The target was a response regulatory domain-containing protein from Spirosoma.

Target sequence: MNEASNNSSGLPPTPPANRKPLLGMSFLVVEDYPLNVLFAKRLLEGWCGQIDVAKNGQEALELLNPARHTMVLMDLQMPVMDGYESARRMRERGETLPIIALTADTTVDIETQVQANGLNGILTKPLQSDRLLKLILDYQSPETR

Starting minibinder sequence: NNNLSKGEQEKELRKLIKKLDKIFEKYVLKVEAVDASGPDKAKYKKILENLKAEVKKLIGQAGKHPEVIQKEVNQKMAQFAYILQ

Here is the predicted structure of the unmutated complex.
């Protein structure tokens, strides 16, 4: 039980060379577990990103504002409407912004399910700060659209 | 090694519960010591209470191996430790 105190990979963030790397970006975080919400919020706001939180896939559809939000971070396993269905409905509405799946699931077919439902990428939970930041910045490159 | 009998699994779970109780007692003290506003401390206390309840639920689930439970709890506590700093 002592391993958690020394596991620094993904938890203590290394400050980015740009101290405000997410300035001007707004995220819709779709997550119903309070610890996960606060953890994501601390990371994104620490990089100067703005955040709105939806507690399920239906609330995400109601809160999504493509004029404001630049990326959706979508938990796939939620009780009211799962992330796959929510992403599909966003695409059916014509939304084109990046939707990144958040999952504890590492099964081999996860990438196929993600693409089939209109999501653009996958991050495993618990979120690792270096992987999250790299992924977000990669989607801001013109070549990754 | 993961084919423990039901009695062996119960014994290992009791050992895990004892270790987890000590961890939660440590974090009660950490939350009380955090330099934060009253509403923020109340939020952290509620999150810690929810974590304890979730761990109790995980332990009560039949078929969950103690090592899996311990790994999940360790990950959540590391996230919580990050939030508290």
């Amino acid at each position: 039980m002592n391993e958690a105190s020394n596991n620094s990979s993904g938890l203590p963030p290394t400050p980015p060379a740009n101290r405000k790397p997410l300035l001007g970006m707004s995220f819709l975080v779709v997550e119903d577990y309070p610890l996960n919400v606060l953890f994501a919020k601390r990371l994104l706001e620490g990089w100067c990103g703005q955040i709105d939180v939806a507690k399920n896939g239906q609330e995400a559809l109601e809160l999504l504002n493509p004029a404001r939000h630049t990326m959706v971070l979508m938990d796939l396993q939620m009780p009211v409407m799962d992330g796959y269905e929510s992403a599909r409905r966003m695409r059916e509405r014509g939304e084109t912004l990046p939707i990144i799946a958040l999952t504890a699931d590492t099964t081999v077919d996860i990438e196929t399910q993600v693409q089939a439902n209109g999501l653009n990428g996958i991050l495993t939970k618990p979120l690792q700060s270096d992987r999250l930041l790299k992924l977000i910045l990669d989607y801001q490159s013109p070549e990754t659209r | 090694n993961n084919n423990l009998s039901k009695g062996e699994q119960e014994k290992e779970l009791r050992k895990l519960i004892k270790k987890l109780d000590k961890i939660f007692e440590k974090y009660v003290l950490k939350v009380e010591a955090v330099d934060a506003s009253g509403p923020d401390k109340a939020k952290y206390k509620k999150i810690l209470e929810n974590l304890k309840a979730e761990v109790k639920k995980l332990i009560g689930q039949a078929g969950k191996h103690p090592e899996v439970i311990q790994k999940e709890v360790n990950q959540k506590m590391a996230q919580f430790a990050y939030i508290l700093q």

Structures and outcomes alike were computed rather than measured, so every statement about binding is a prediction from a modelled interface.

Trial 1 made the replacement K43Y in the binder's helix 2. The variant's predicted affinity rose above that of the starting design, and it became the current lead. Both lysine and tyrosine packed against target L38, but an aromatic ring may have offered that leucine a broader nonpolar surface than the flexible, charged side chain did.

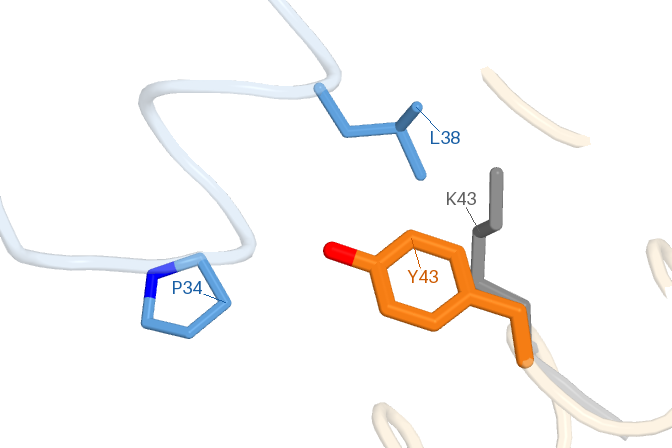
K43Y near target P34 and L38, with the old side chain gray, the new one orange and target residues blue. Only one of the repeated predictions is pictured each time, with dashes for its possible hydrogen bonds; the discussion ignores those that don't recur across predictions.

Trial 2 tested L51V in helix 2. This binder was a comparable predicted hit to the current lead, which was retained. Leucine had only grazed target Y33 and L35, whereas valine packed on L35. Elsewhere, binder K76 lost its hydrogen bond to Y33, so gain and loss may have cancelled.

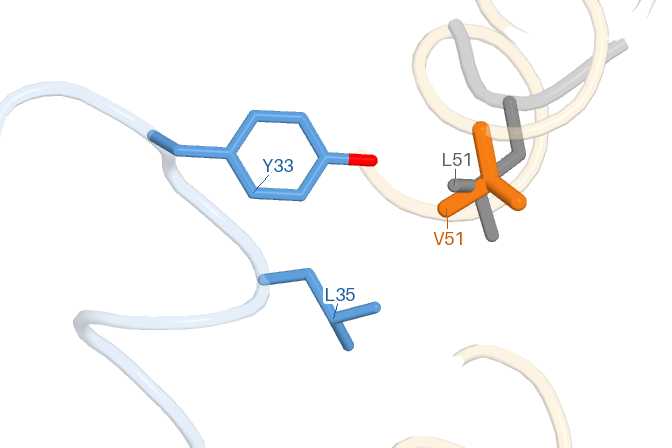
L51V with target Y33 and L35.

Trial 3 combined E54S+A78S+I83R+Q85H. The variant behaved as a severely compromised binder in the prediction, with no reliable placement on the target, and was dropped. In the lead, E54 of helix 2 hydrogen-bonded to target Y33, while A78 of helix 3 made no lasting contact. I83, also in helix 3, packed on target L38 and F39, and both it and loop residue Q85 made backbone hydrogen bonds with target R42. Arginine at 83 would bring positive charge to a hydrophobic patch beside R42, a plausible liability that was not tested alone.

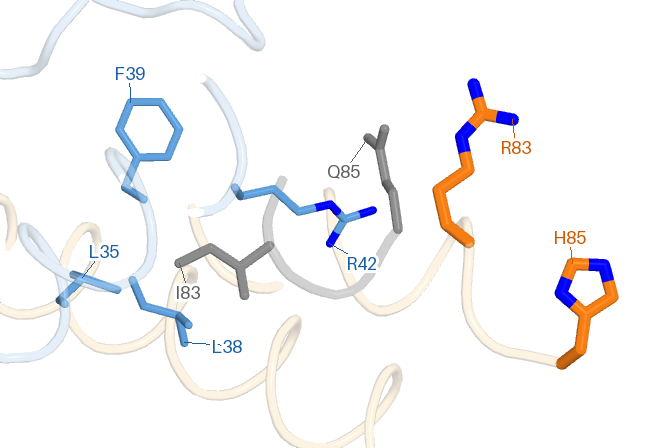
I83R and Q85H laid onto the earlier design's pose, with target L35, L38, F39 and R42.

In trial 4, with Y44I+K76Q+Q79R, predicted binding suffered badly and the lead stood. Y44 in helix 2 had packed on target L38. In helix 3, K76 had hydrogen-bonded to target Y33 and packed on L35, and Q79 had lain against L35 and F39. The variant had no dependable pose. Shortening the lysine or placing a charge against nonpolar residues could each have contributed.

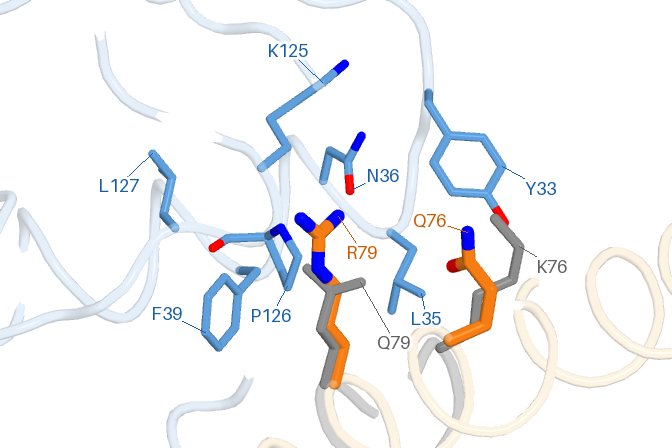
Q79R and K76Q laid onto the earlier design's pose, with target Y33, L35, N36, F39, K125, P126 and L127.

Trial 5 introduced E54Q+K76R+A78L+F80L. Expected affinity decreased sharply, the model could not settle on a complex, and the set was discarded. The replacements altered the hydrogen-bond partners of target Y33, binder E54 and K76, along with F80, which packed on target L35 from helix 3. A78 had no regular contact. Even chemically conservative changes may have been too much when made together around Y33 and L35.

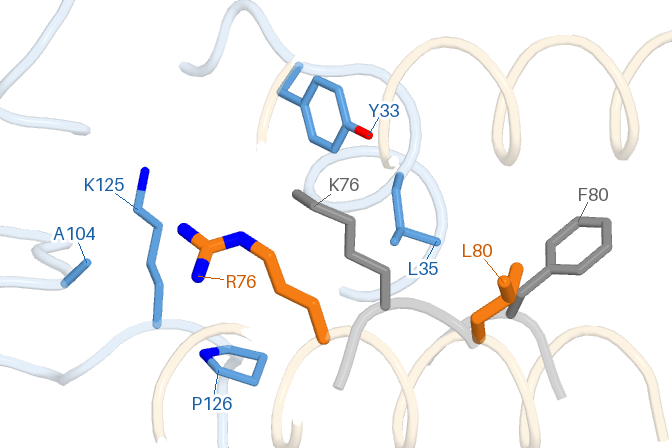
K76R and F80L with target Y33, L35, A104, K125 and P126.

Trial 6 made Q79M in helix 3. The variant's predicted affinity climbed above that of the current lead, which it replaced. Glutamine had packed on target L35 and F39; methionine kept both and also reached P126, while binder L51 gained packing on L35. A flexible, nonpolar side chain probably suited this hydrophobic surface better than an amide, whose hydrogen-bonding groups are costly to bury.

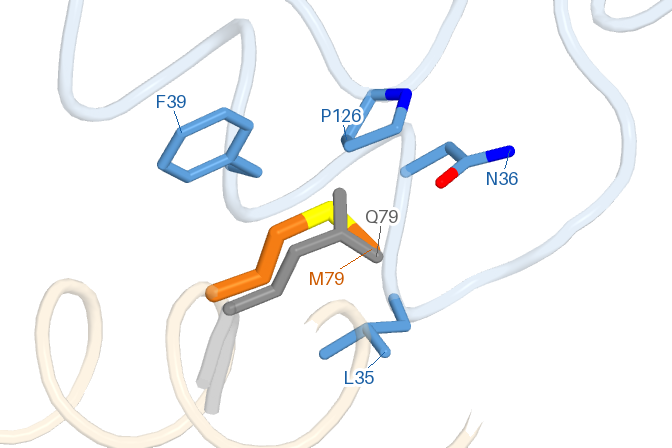
Q79M with target L35, N36, F39 and P126.

Trial 7 tested K6P+N50M+E72I, in helices 1, 2 and 3 respectively. This binder was a stronger predicted hit than the current lead, and the whole set was carried forward. None of these positions held a steady contact with the target before or after. Binder M79 gained packing on target N36, and binder L51 lost its packing on L35. The contacts did not explain the improvement, which may have come indirectly through the binder's own fold.

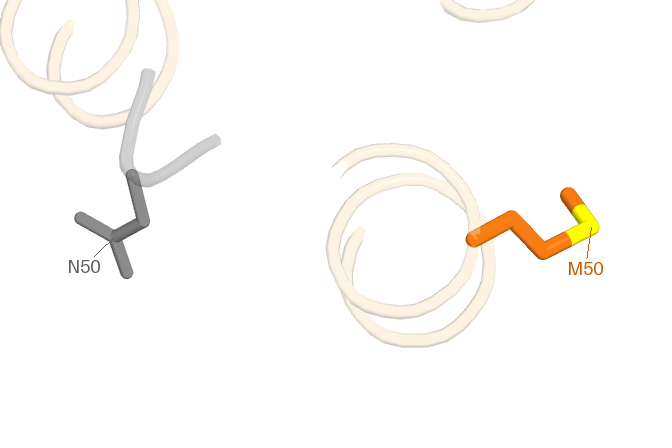
N50M with the old binder laid onto the new pose and no target residue close enough to be drawn.

Trial 8 made V31E in helix 1. The variant behaved as a much poorer binder in the model, lacked a credible pose and was set aside. Valine had only brushed target L38 and R42. Glutamate might have paired with the arginine, but the result suggested that a carboxylate was poorly tolerated beside L38, or that the valine helped hold the binder's helices together.

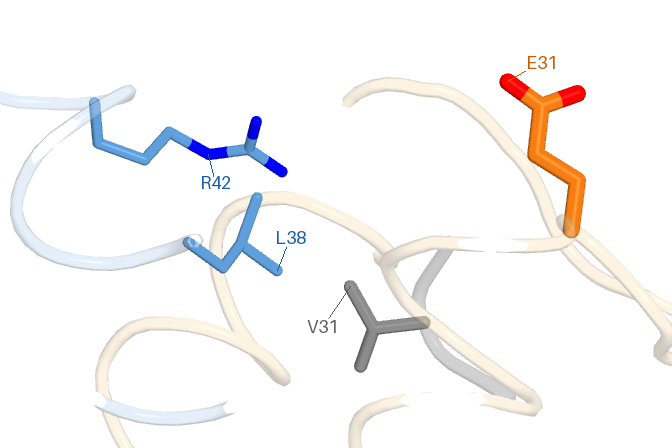
V31E laid onto the earlier design's pose, with target L38 and R42.

In trial 9, with F80I in helix 3, predicted binding fell steeply and the lead was kept. Phenylalanine had packed on target L35, which isoleucine scarcely reached. In this background, the shorter, branched side chain probably left the leucine less well covered.

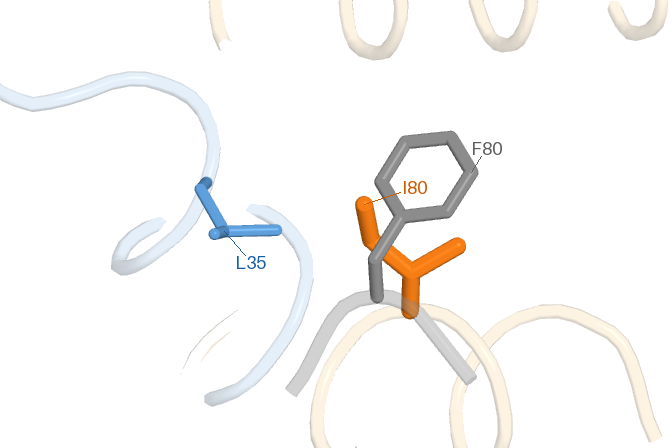
F80I with target L35.

Trial 10 combined F24L+E25M+E32W+M79R. Expected affinity dropped far below that of the current lead, no trustworthy pose emerged, and the variant was discarded. In helix 1, F24 had packed on target L35, E25 had packed on P34, and E32 had lightly touched L38. M79 had rested against target L35, N36, F39 and P126. As in trial 4, arginine at 79 would put a charge on a largely nonpolar surface, although other replacements accompanied it both times.

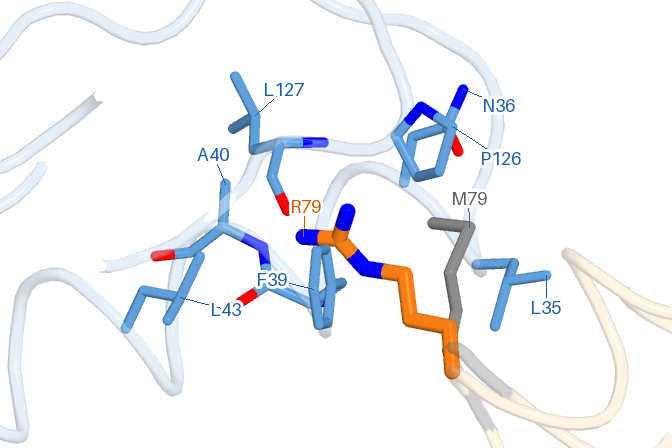
M79R laid onto the earlier design's pose, with target L35, N36, F39, A40, L43, P126 and L127.

Trial 11 introduced V34A+L51V+Q75D+F80I. The variant's predicted affinity exceeded that of the current lead, and it took over. Binder positions 34 in helix 1 and 51 in helix 2 had no steady target contact in either form. In helix 3, D75 packed on target P126 as glutamine had, and I80 again barely reached L35. Elsewhere, binder D21 gained a hydrogen bond to target Y33, and M79 lost its contact with N36.

The new hydrogen bond may have helped, but no single replacement could be credited. F80I had been very costly alone and L51V neutral in an earlier lead, so the effect of a side chain appeared to depend on the rest of the binder.

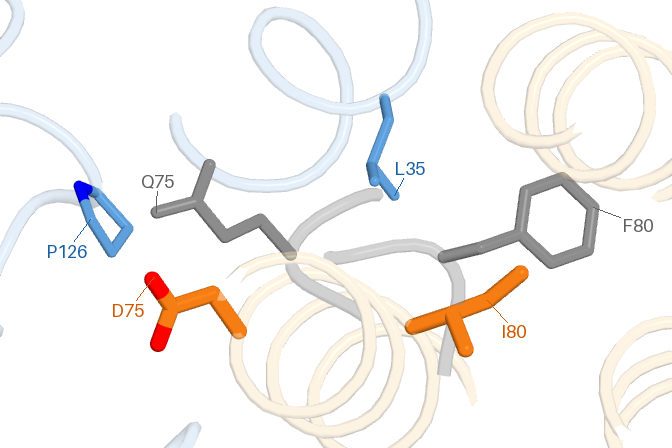
Q75D and F80I with target L35 and P126.

Trial 12 tested F24L+E32A+Y44E+Q85D. This binder was a far weaker predicted hit than the current lead and was not kept. L24 only skimmed target Y33 and L35, where phenylalanine had packed on L35, and A32 gave up the glutamate's packing on L38. A faint contact with target R42 disappeared at binder position 44 and appeared at 85. The pose shifted: binder V28 lost target P34 and L38, and D21 exchanged its hydrogen bond to Y33 for one involving backbone. The smaller side chains probably loosened helix 1, and new packing of I80 on L35 did not compensate.

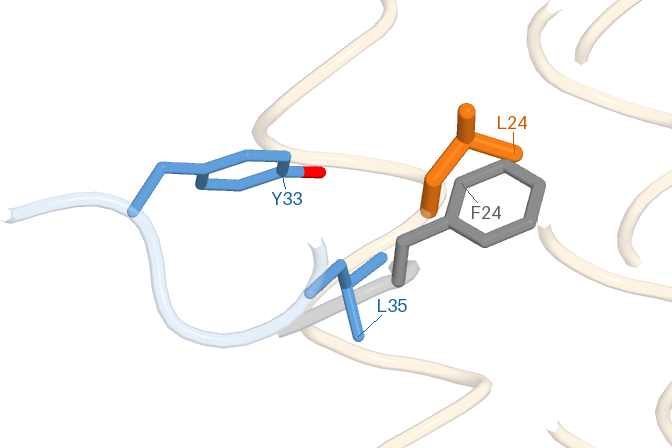
F24L with target Y33 and L35.

Trial 13 made A78N in helix 3. The variant behaved as a binder equivalent to the current lead in the prediction, so alanine stayed. Neither side chain engaged the target consistently, which probably explained the tolerance.

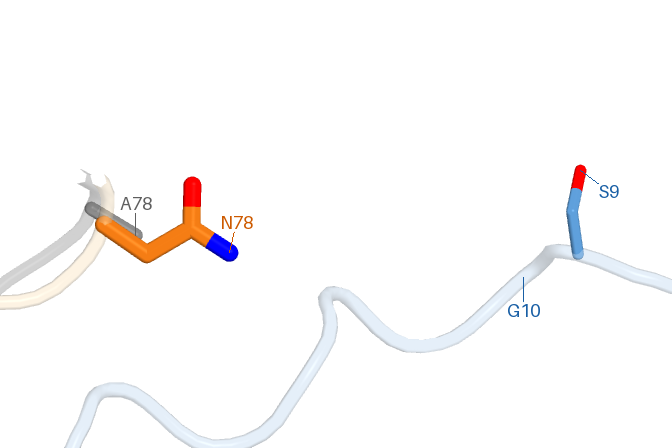
A78N with target S9 and G10.

In trial 14, with Q85M at the binder's C-terminus, predicted binding was essentially unaffected and the lead remained. Neither glutamine nor methionine kept a contact with the target, so the added hydrophobic surface apparently had nothing to pack against.

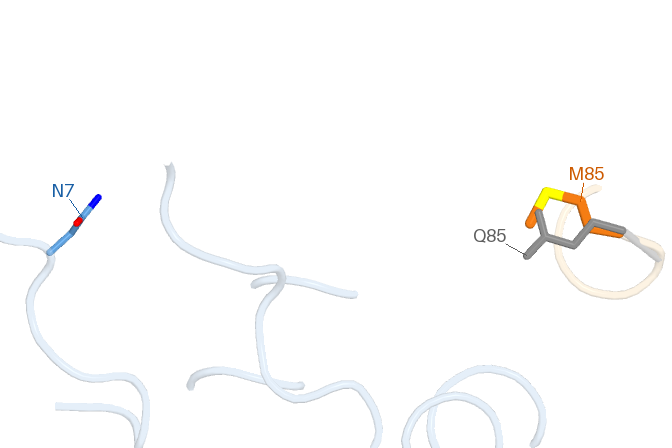
Q85M with target N7.

Trial 15 combined V28I+D35V+Y82V+I83L. Expected affinity decreased greatly, and the set was rejected. In helix 1, I28 kept target L35 and L38 but lost P34, and V35 could not form the aspartate's salt bridge with target R42. In helix 3, V82 kept F39 and gained a backbone hydrogen bond with R42, but lost the tyrosine's packing on R42 and L43. L83 lost F39. Binder F24 and V31 also came away from target L35 and L38 respectively, and D21's bond to Y33 gave way to one involving backbone. Losing the charge pair together with so much packing probably accounted for the decline.

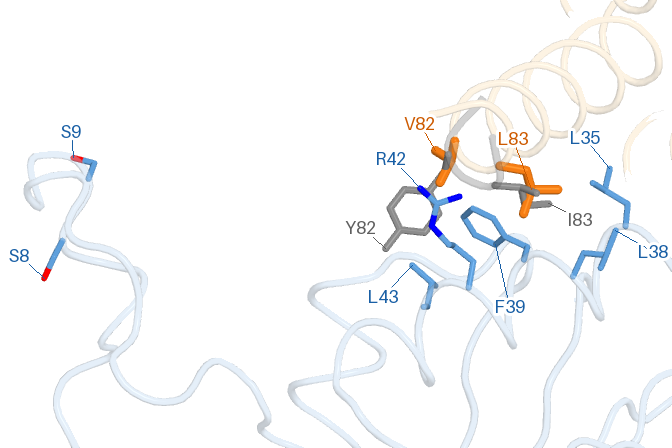
I83L and Y82V with target S8, S9, L35, L38, F39, R42 and L43.

Trial 16 introduced V28I+E32R+I83V+Q85Y. The variant's predicted affinity sank far below that of the current lead, which was retained. I28 and V83 kept their predecessors' target partners, R32 touched target L38 only lightly where glutamate had packed, and Y85 made no lasting contact. The pose shifted, and binder V31 lost L38 while K76 lost its hydrogen bond to Y33. D21 gained a backbone hydrogen bond with Y33 and M79 regained N36, without rescuing the variant. Altered side-chain shapes may have displaced the helices, and R32 also reversed a charge on the helix facing target R42.

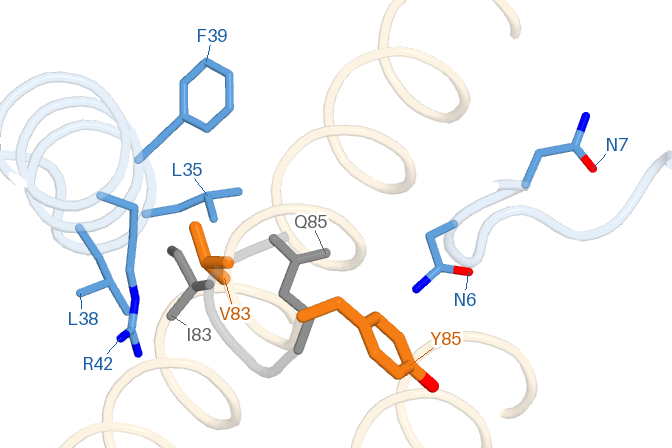
I83V and Q85Y with target N6, N7, L35, L38, F39 and R42.

The best design overall came from trial 11 and carried K6P+V34A+K43Y+N50M+L51V+E72I+Q75D+Q79M+F80I. It was predicted to bind far better than the start, through a confidently modelled interface. That interface lay on helices 1 and 3, whereas the starting design had used helices 2 and 3.

Final sequence: NNNLSPGEQEKELRKLIKKLDKIFEKYVLKVEAADASGPDKAYYKKILEMVKAEVKKLIGQAGKHPEVIQKIVNDKMAMIAYILQ

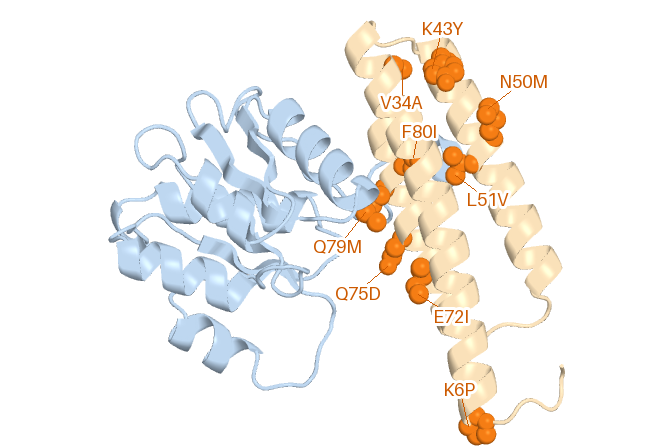
The final complex, with the target pale blue, the binder pale orange and side chains that differ from the start as orange spheres.

The predictions favored nonpolar coverage of target P34, L35, L38, F39, L43 and P126. Binder helix 1 supplied an aromatic F24 on L35 and compact valines at 28 and 31 on L38, flanked by E25 on P34 and E32 on L38. Helix 3 supplied a flexible, nonpolar M79 across L35, F39 and P126, a large aromatic Y82 over F39, R42 and L43, and a branched I83 on L38, F39 and R42, with D75 resting on P126. Polar partners bordered this patch: binder D21 and K76 hydrogen-bonded to target Y33, and acidic D35 paired with target R42. Among these positions, methionine at 79 had the most direct support, from a single replacement.

The predictions disfavored glutamate at binder position 31 and, except within the trial 11 combination, isoleucine in place of F80. They also disfavored sets that placed arginine at 79 or 83, shrank F24 or Y82, altered K76 or removed the D35 salt bridge, though those effects were never isolated. Single replacements at 78 and 85, which lacked steady contacts, made little predicted difference.